# Side-chain requirements of a minibinder against a pectate lyase superfamily protein

The starting design was a 63-residue minibinder set against a pectate lyase superfamily protein from Mesangiospermae, possibly a single domain of it. All structures and binding effects described here were computed, not measured.

Target sequence: NAVFYARSFADKGGAQLYVPKGRWLTGSFNLTSHLTLFLEKDAIIIGAEESSQWPIVEPLPSYGQGLDLPGPRHRSLINGYNLTDVVITGNNGLIDGQGSVWWDWLRSHELNHSRPHLVEFLYSEEIVISNLTFLNSPAWSIHPVYCSNVKVHNVTIKTLLDAPLTDGIVPG

Starting binder sequence: MNLTATSRRIEDDGHVVYEVEIRDEDGRVVFRNRLRPLDDDAPPIYFVAYAVDDDGELRIVES

Modelled complex:
Amino acid sequence: NAVFYARSFADKGGAQLYVPKGRWLTGSFNLTSHLTLFLEKDAIIIGAEESSQWPIVEPLPSYGQGLDLPGPRHRSLINGYNLTDVVITGNNGLIDGQGSVWWDWLRSHELNHSRPHLVEFLYSEEIVISNLTFLNSPAWSIHPVYCSNVKVHNVTIKTLLDAPLTDGIVPG
Amino acid sequence: MNLTATSRRIEDDGHVVYEVEIRDEDGRVVFRNRLRPLDDDAPPIYFVAYAVDDDGELRIVES
């Protein structure tokens, strides 16, 4: 077991969820304050291909038309809402959005709701995202909106060349 | 803030799934996710809590 900790979070307490090497399939999920999500070397979090695993949520106030379509949108893979002191990091682990199914649906006009992103924080503060590779996001890889003190460093973003309307980091 | 966690290995429709829940000091679930390992030899998912002791040293607090 690799023990990892960033000292900047120790004086408030906290915890680390350690994802070891291997491929880990998951649907959309929410983080909580004072949590570090740590992906070990050769650990891959893989977003599920089924759109039902990415719940529909209300659109952001500043995005009246939505990314692809007006109205409700798919919740991103990894989310924070009204959080403080959250870290997503690793030993060069990988987060794979499996975006090609979303890109195909967009191209074929089969989307009923705007595509999700990979990592999204809303109304949050003291966020660190580092030491990870983001692969093939359905739309944007890192999307902080209404956030403060967000640090992103040592991050690699890889997307297939035919991916429509995908961007690495898009602040709101 | 003292977080505690459980990680349960369950079988769902023929697949091994790890259900992780994290609770706050009031016992409320503040994190829940299910992760399906796609590799037969995947190591278990771990939860490690950290606190700072009176000497300023990091210590691990397990749940």

The binder held the target mainly through its third and fourth strands. Binder R36 and L38 paired their backbones with target L25 and R23, while binder Y46, V48 and Y50 paired with target Y18, Q16 and G14. Binder F31 lay against a largely hydrophobic patch comprising target L17, F29, N30, L31 and L35. Several binder residues, including P37 and I45, gathered around target W24, and binder D39 formed a salt bridge with target R23.

Each variant was built on, and compared with, the best design so far, termed the incumbent. Mutations always refer to the binder.

## L3→W/N33→H

In the modelling, L3→W/N33→H appeared to boost binding, and the variant became the incumbent. On strand 3, H33 kept the asparagine's hydrogen bond to target T26 and its packing on target F29, and added a hydrogen bond to the backbone of target G27. Loop residue 3 lost its contact with target A15 and found no steady replacement. Histidine, both polar and aromatic, was the likelier contributor, although the mutations were not separated.

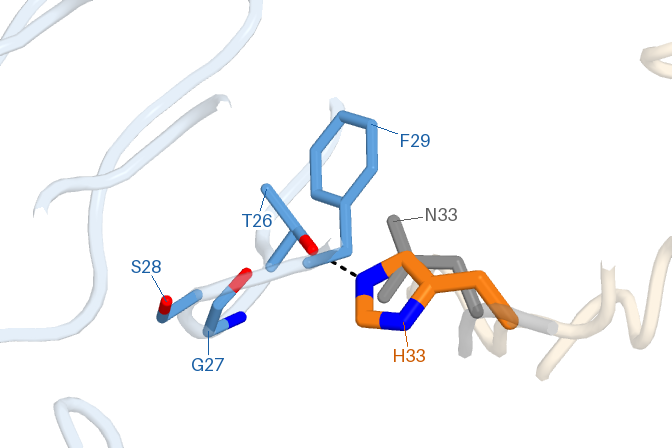
N33→H beside target T26, G27, S28 and F29, with the old side chain gray, the new one orange and the target blue. The close-ups each come from a single predicted structure, whose polar contacts are dashed; the text follows the consensus of the predictions, so the two can differ.

## R36→K/F47→Y

The predicted outcome of R36→K/F47→Y was a large loss in engagement. K36 preserved the backbone pairing and packing with target L25. On strand 4, however, F47 had rested on target L17, whereas Y47 only grazed target Q16, and the pose shifted. A hydroxyl may have been poorly suited to this nonpolar site.

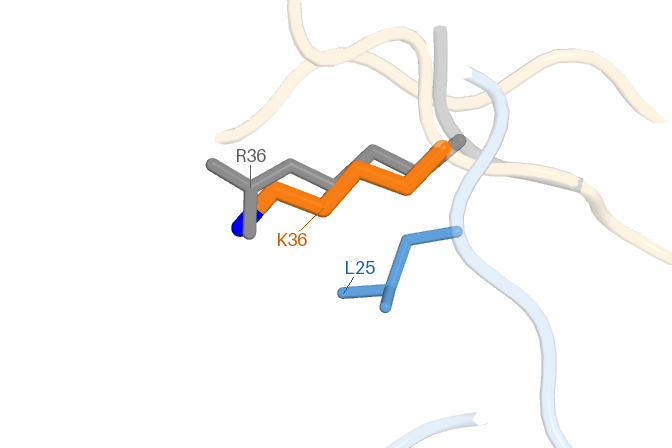
R36→K beside target L25.

## R36→L/Y46→R

R36→L/Y46→R was computed to hurt binding. L36 retained the contacts with target L25. R46 on strand 4 still engaged target Y18 but gave up the tyrosine's packing on target F4, and binder I45 lost target V19 and P20. Either the new charge at 46 or the removal of R36 could have been responsible.

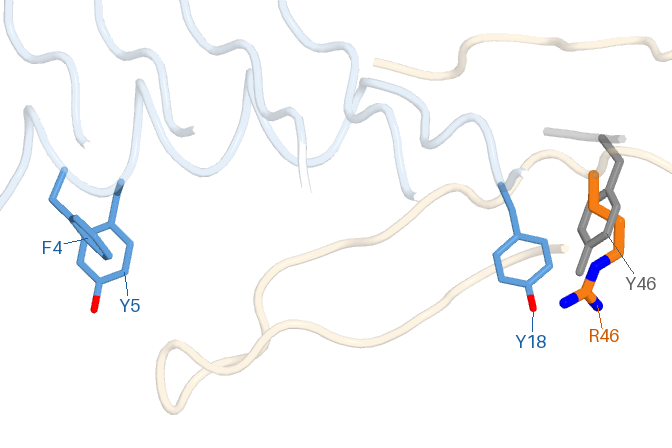
Y46→R with target F4, Y5 and Y18.

## H33→F/P37→Y

For H33→F/P37→Y, predicted binding moved downward. F33 packed on target L17 and F29 but, having no polar side-chain atoms, forfeited the hydrogen bonds to target T26 and G27. Y37 still met target W24 from strand 3, yet the pose shifted and binder A42 and P43 lost their packing. Both the missing bonds and the replacement of a rigid proline were plausible causes.

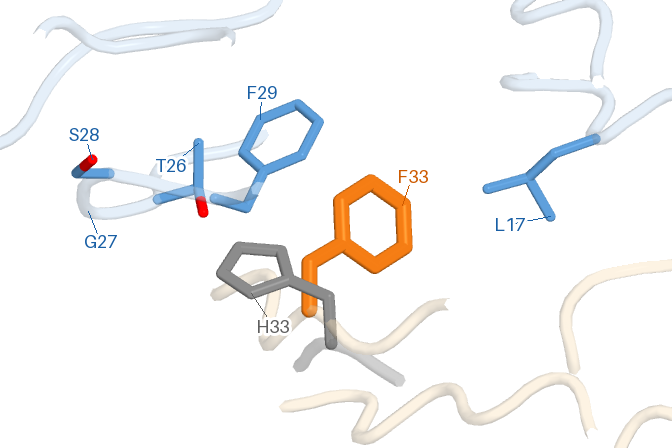
H33→F with target L17, T26, G27, S28 and F29.

## S7→A/A51→Y

With S7→A/A51→Y, modelled binding came out weaker than for the incumbent. S7 on strand 1 had only brushed target A2, V3 and F4, and alanine made no steady contact. Y51 on strand 4 just reached target K12 and G13, where alanine had held nothing. Binder I45 lost target V19, but these small changes did not clearly explain the result.

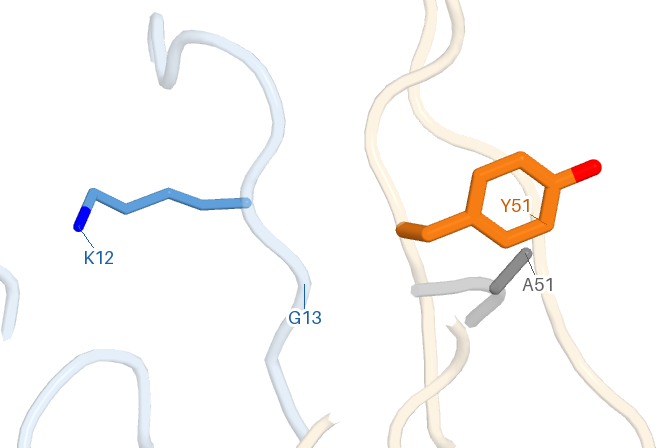
A51→Y near target K12 and G13.

## R34→M/E62→R

R34→M/E62→R brought no change in predicted affinity, and the incumbent stood. On strand 3, arginine had skimmed target T26, and methionine did little more at target L25 and T26. Loop position 62 had no steady contact with either charge.

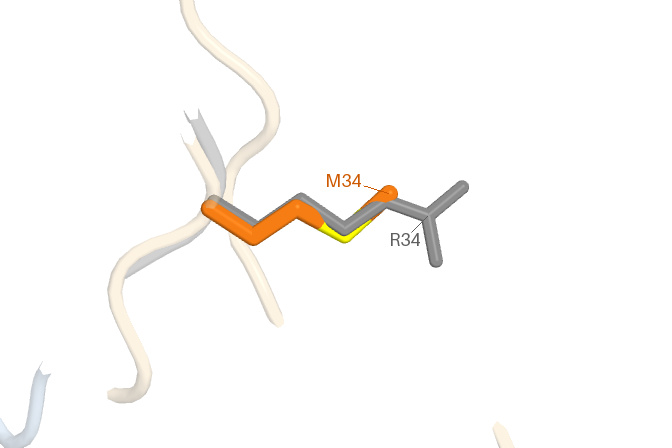
R34→M, with no target residue close enough to be drawn.

## I45→W/V48→T

In the calculations, I45→W/V48→T appeared to compromise binding. W45, in the loop before strand 4, touched the same target residues as isoleucine (L17, V19, P20 and W24), and T48 kept the backbone bond to target Q16. Nearby, binder F31 lost target L35 and binder F47 lost target L17, suggesting that the bulky indole may have crowded its neighbours.

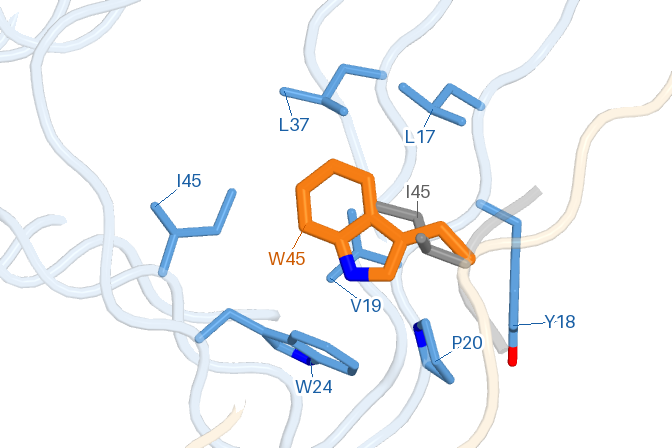
I45→W among target L17, Y18, V19, P20, W24, L37 and I45.

## V20→L

The computed outcome of V20→L was an improvement, and the mutation was carried forward. Both side chains reached target L17 from strand 2, but leucine, one carbon larger, probably filled the space better. Packing was also redistributed: binder I22 and V30 gained target L35 and T32, while binder F31 and L35 lost target L17 and W24, respectively.

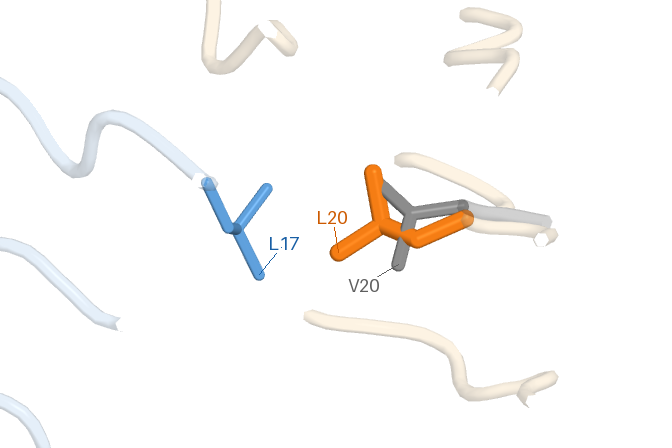
V20→L against target L17.

## S7→V/I45→K

S7→V/I45→K was predicted to hurt binding severely. Valine lost the serine's faint contact with target A2. K45 abandoned all of the isoleucine's packing on target L17, V19, P20 and W24, the pose shifted, and binder L20 left target L17. The cost of burying a charge among nonpolar residues was the most likely explanation.

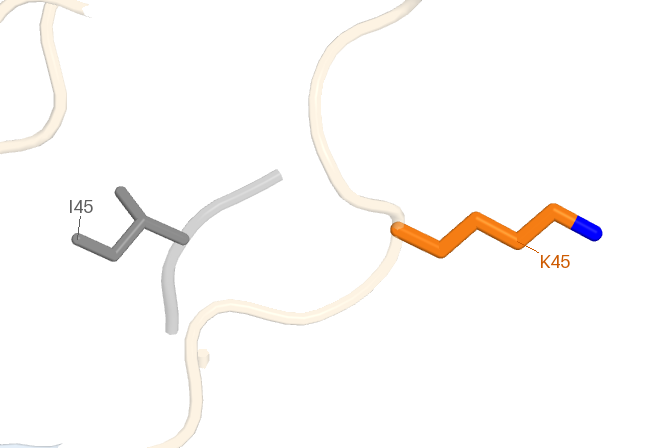
I45→K, with the old binder laid onto the new pose and no target residue close enough to be drawn.

## T6→S

Predicted binding moved in neither direction with T6→S, which was not retained. Threonine on strand 1 had no steady target contact and serine merely grazed target V3, so the methyl group seemed dispensable.

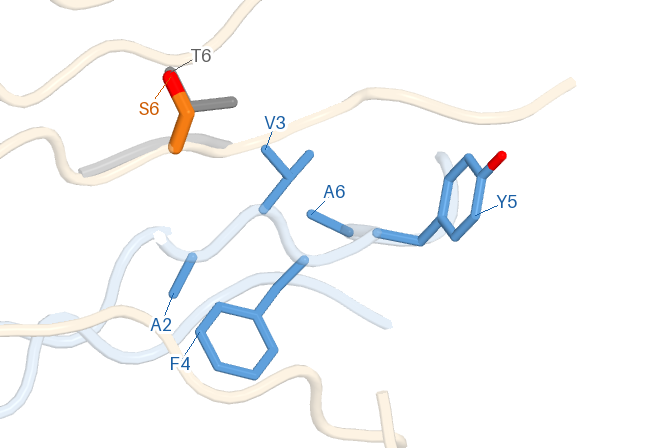
T6→S near target A2, V3, F4, Y5 and A6.

## Y46→E/F47→L

With Y46→E/F47→L, computed binding came out stronger, and the variant replaced the incumbent. E46 maintained backbone pairing and packing with target Y18, and L47 stayed on target L17. The pose shifted, bringing binder M1 onto target K12 and G13 and binder W3 onto target G14, while some contacts lapsed, including the bond from binder H33 to target G27. Leucine may have fitted more compactly, or an acid may have suited position 46, but neither was tested alone.

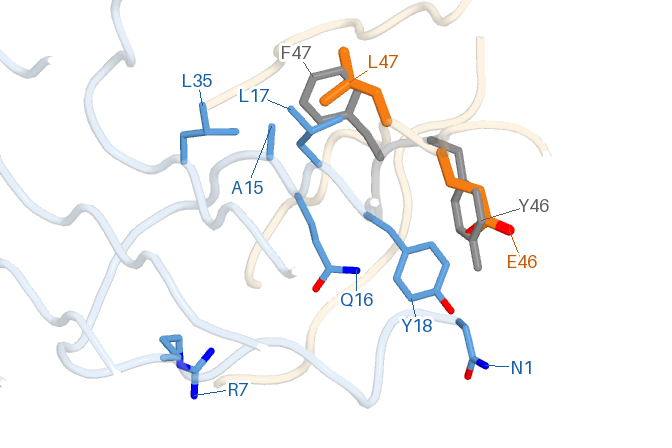
Y46→E/F47→L with target N1, R7, A15, Q16, L17, Y18 and L35.

## W3→L

The reversion W3→L left predicted affinity about the same and was not adopted. Tryptophan had by now covered target G14, T32 and H34, whereas leucine kept only G14. Binder I22 and F31 regained target L35 and T32, perhaps in compensation. The large ring was apparently unnecessary in this background.

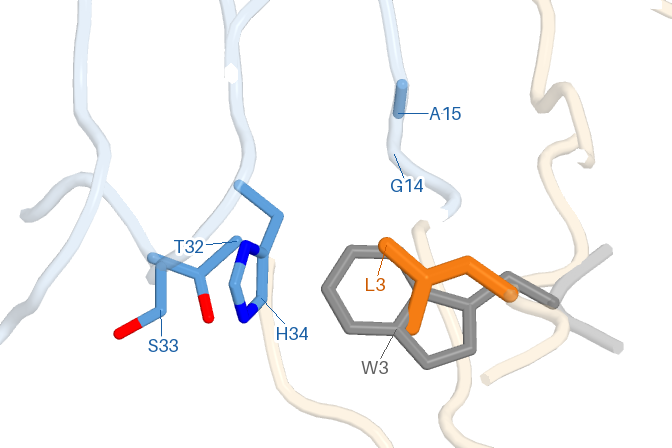
W3→L beside target G14, A15, T32, S33 and H34.

## Y50→A/L58→N

According to the model, Y50→A/L58→N weakened binding. A50 kept the backbone bond to target G14 but lost the tyrosine's packing on target Y5, G13, G14 and A15. On strand 5, N58 exchanged the leucine's contact with target Y5 for packing and a hydrogen bond at target A10. The new bond probably could not repay the uncovering of target Y5.

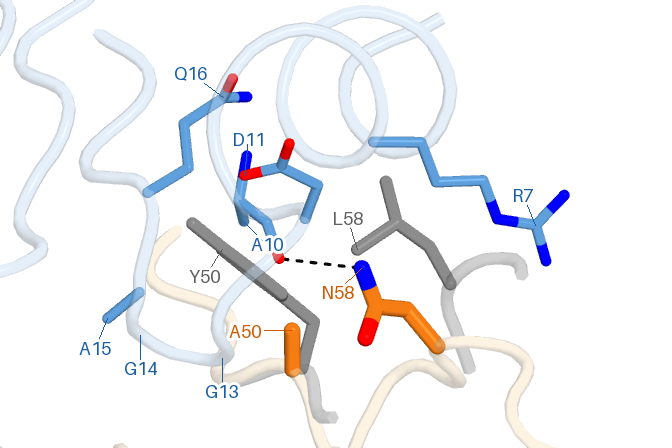
Y50→A/L58→N with target R7, A10, D11, G13, G14, A15 and Q16.

## P37→D/P43→W

The expected outcome of P37→D/P43→W was a large loss of binding. D37 still touched target W24, but now placed a charge against its ring. Loop residue W43 kept target P20 and lost target K21, and binder I45 lost target V19. Removing both prolines may have loosened this segment, a cost the contacts would only partly reveal.

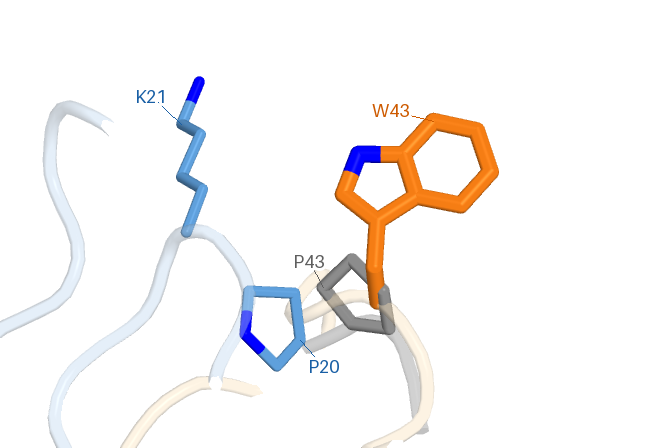
P43→W beside target P20 and K21.

## L35→F/A51→R

L35→F/A51→R neither helped nor hurt predicted binding, so the incumbent remained. On strand 3, leucine had packed only on target T26, while phenylalanine also reached target L17, W24 and F29. R51 stayed marginal, near target K12 and G13. The contacts did not explain why the broader packing brought no benefit.

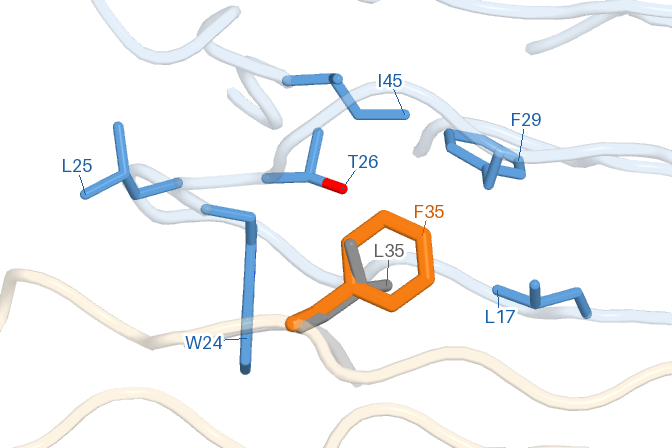
L35→F among target L17, W24, L25, T26, F29 and I45.

## R34→K

Computed binding stayed level with R34→K, which was not kept. Lysine preserved the charge and, like arginine, only brushed target T26, consistent with a peripheral position.

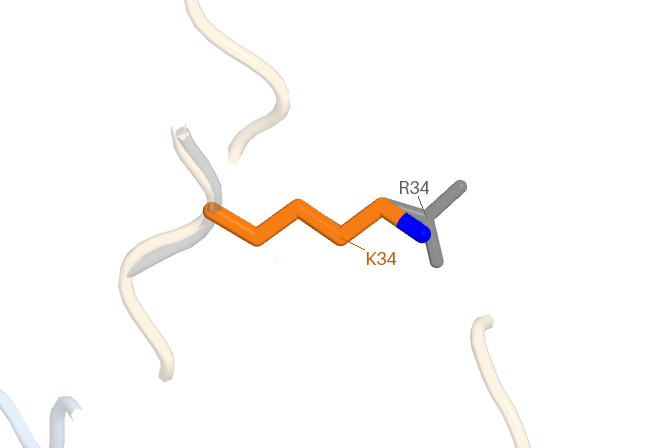
R34→K, with no target residue near enough to be shown.

## The resulting design and the target's preferences

The best design overall carried L3→W/V20→L/N33→H/Y46→E/F47→L. It was predicted to bind far better than the starting design, with a confidently modelled interface.

Final binder sequence: MNWTATSRRIEDDGHVVYELEIRDEDGRVVFRHRLRPLDDDAPPIELVAYAVDDDGELRIVES

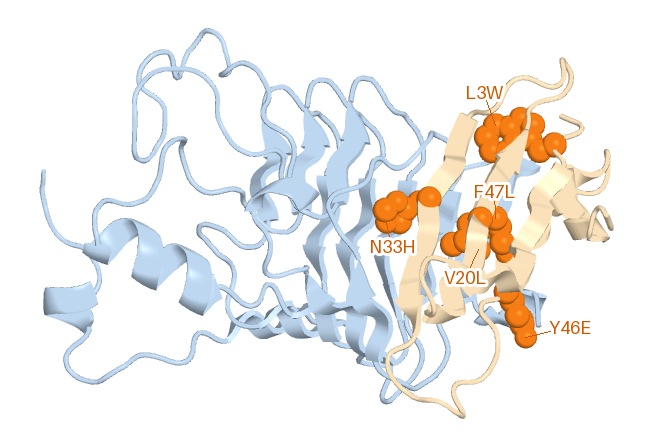
The whole final complex, with the target pale blue, the binder pale orange and side chains that differ from the start as orange spheres.

The predictions favored a binder that paired its backbone with target G14, Q16, Y18, R23 and L25 and filled the intervening surface with well-sized nonpolar side chains. Target L17 was best served by leucine at binder position 20, the only predicted gain traced to one mutation, together with leucine at 47. Isoleucine at 45 suited the patch around target V19, P20 and W24. Binder F31 and the D39 salt bridge persisted, although neither was varied.

Mostly on the evidence of paired mutations, the predictions also favored histidine at 33 for hydrogen bonding to target T26, glutamate over arginine at 46, Y50 and L58 over target Y5, and retention of R36, P37 and P43. Binder positions 3, 6, 34, 35 and 62 tolerated the alternatives tried. The changes to avoid, by the same predictions, were charge or excess bulk at 45, tyrosine at 47, and loss of the prolines or of the packing on target Y5.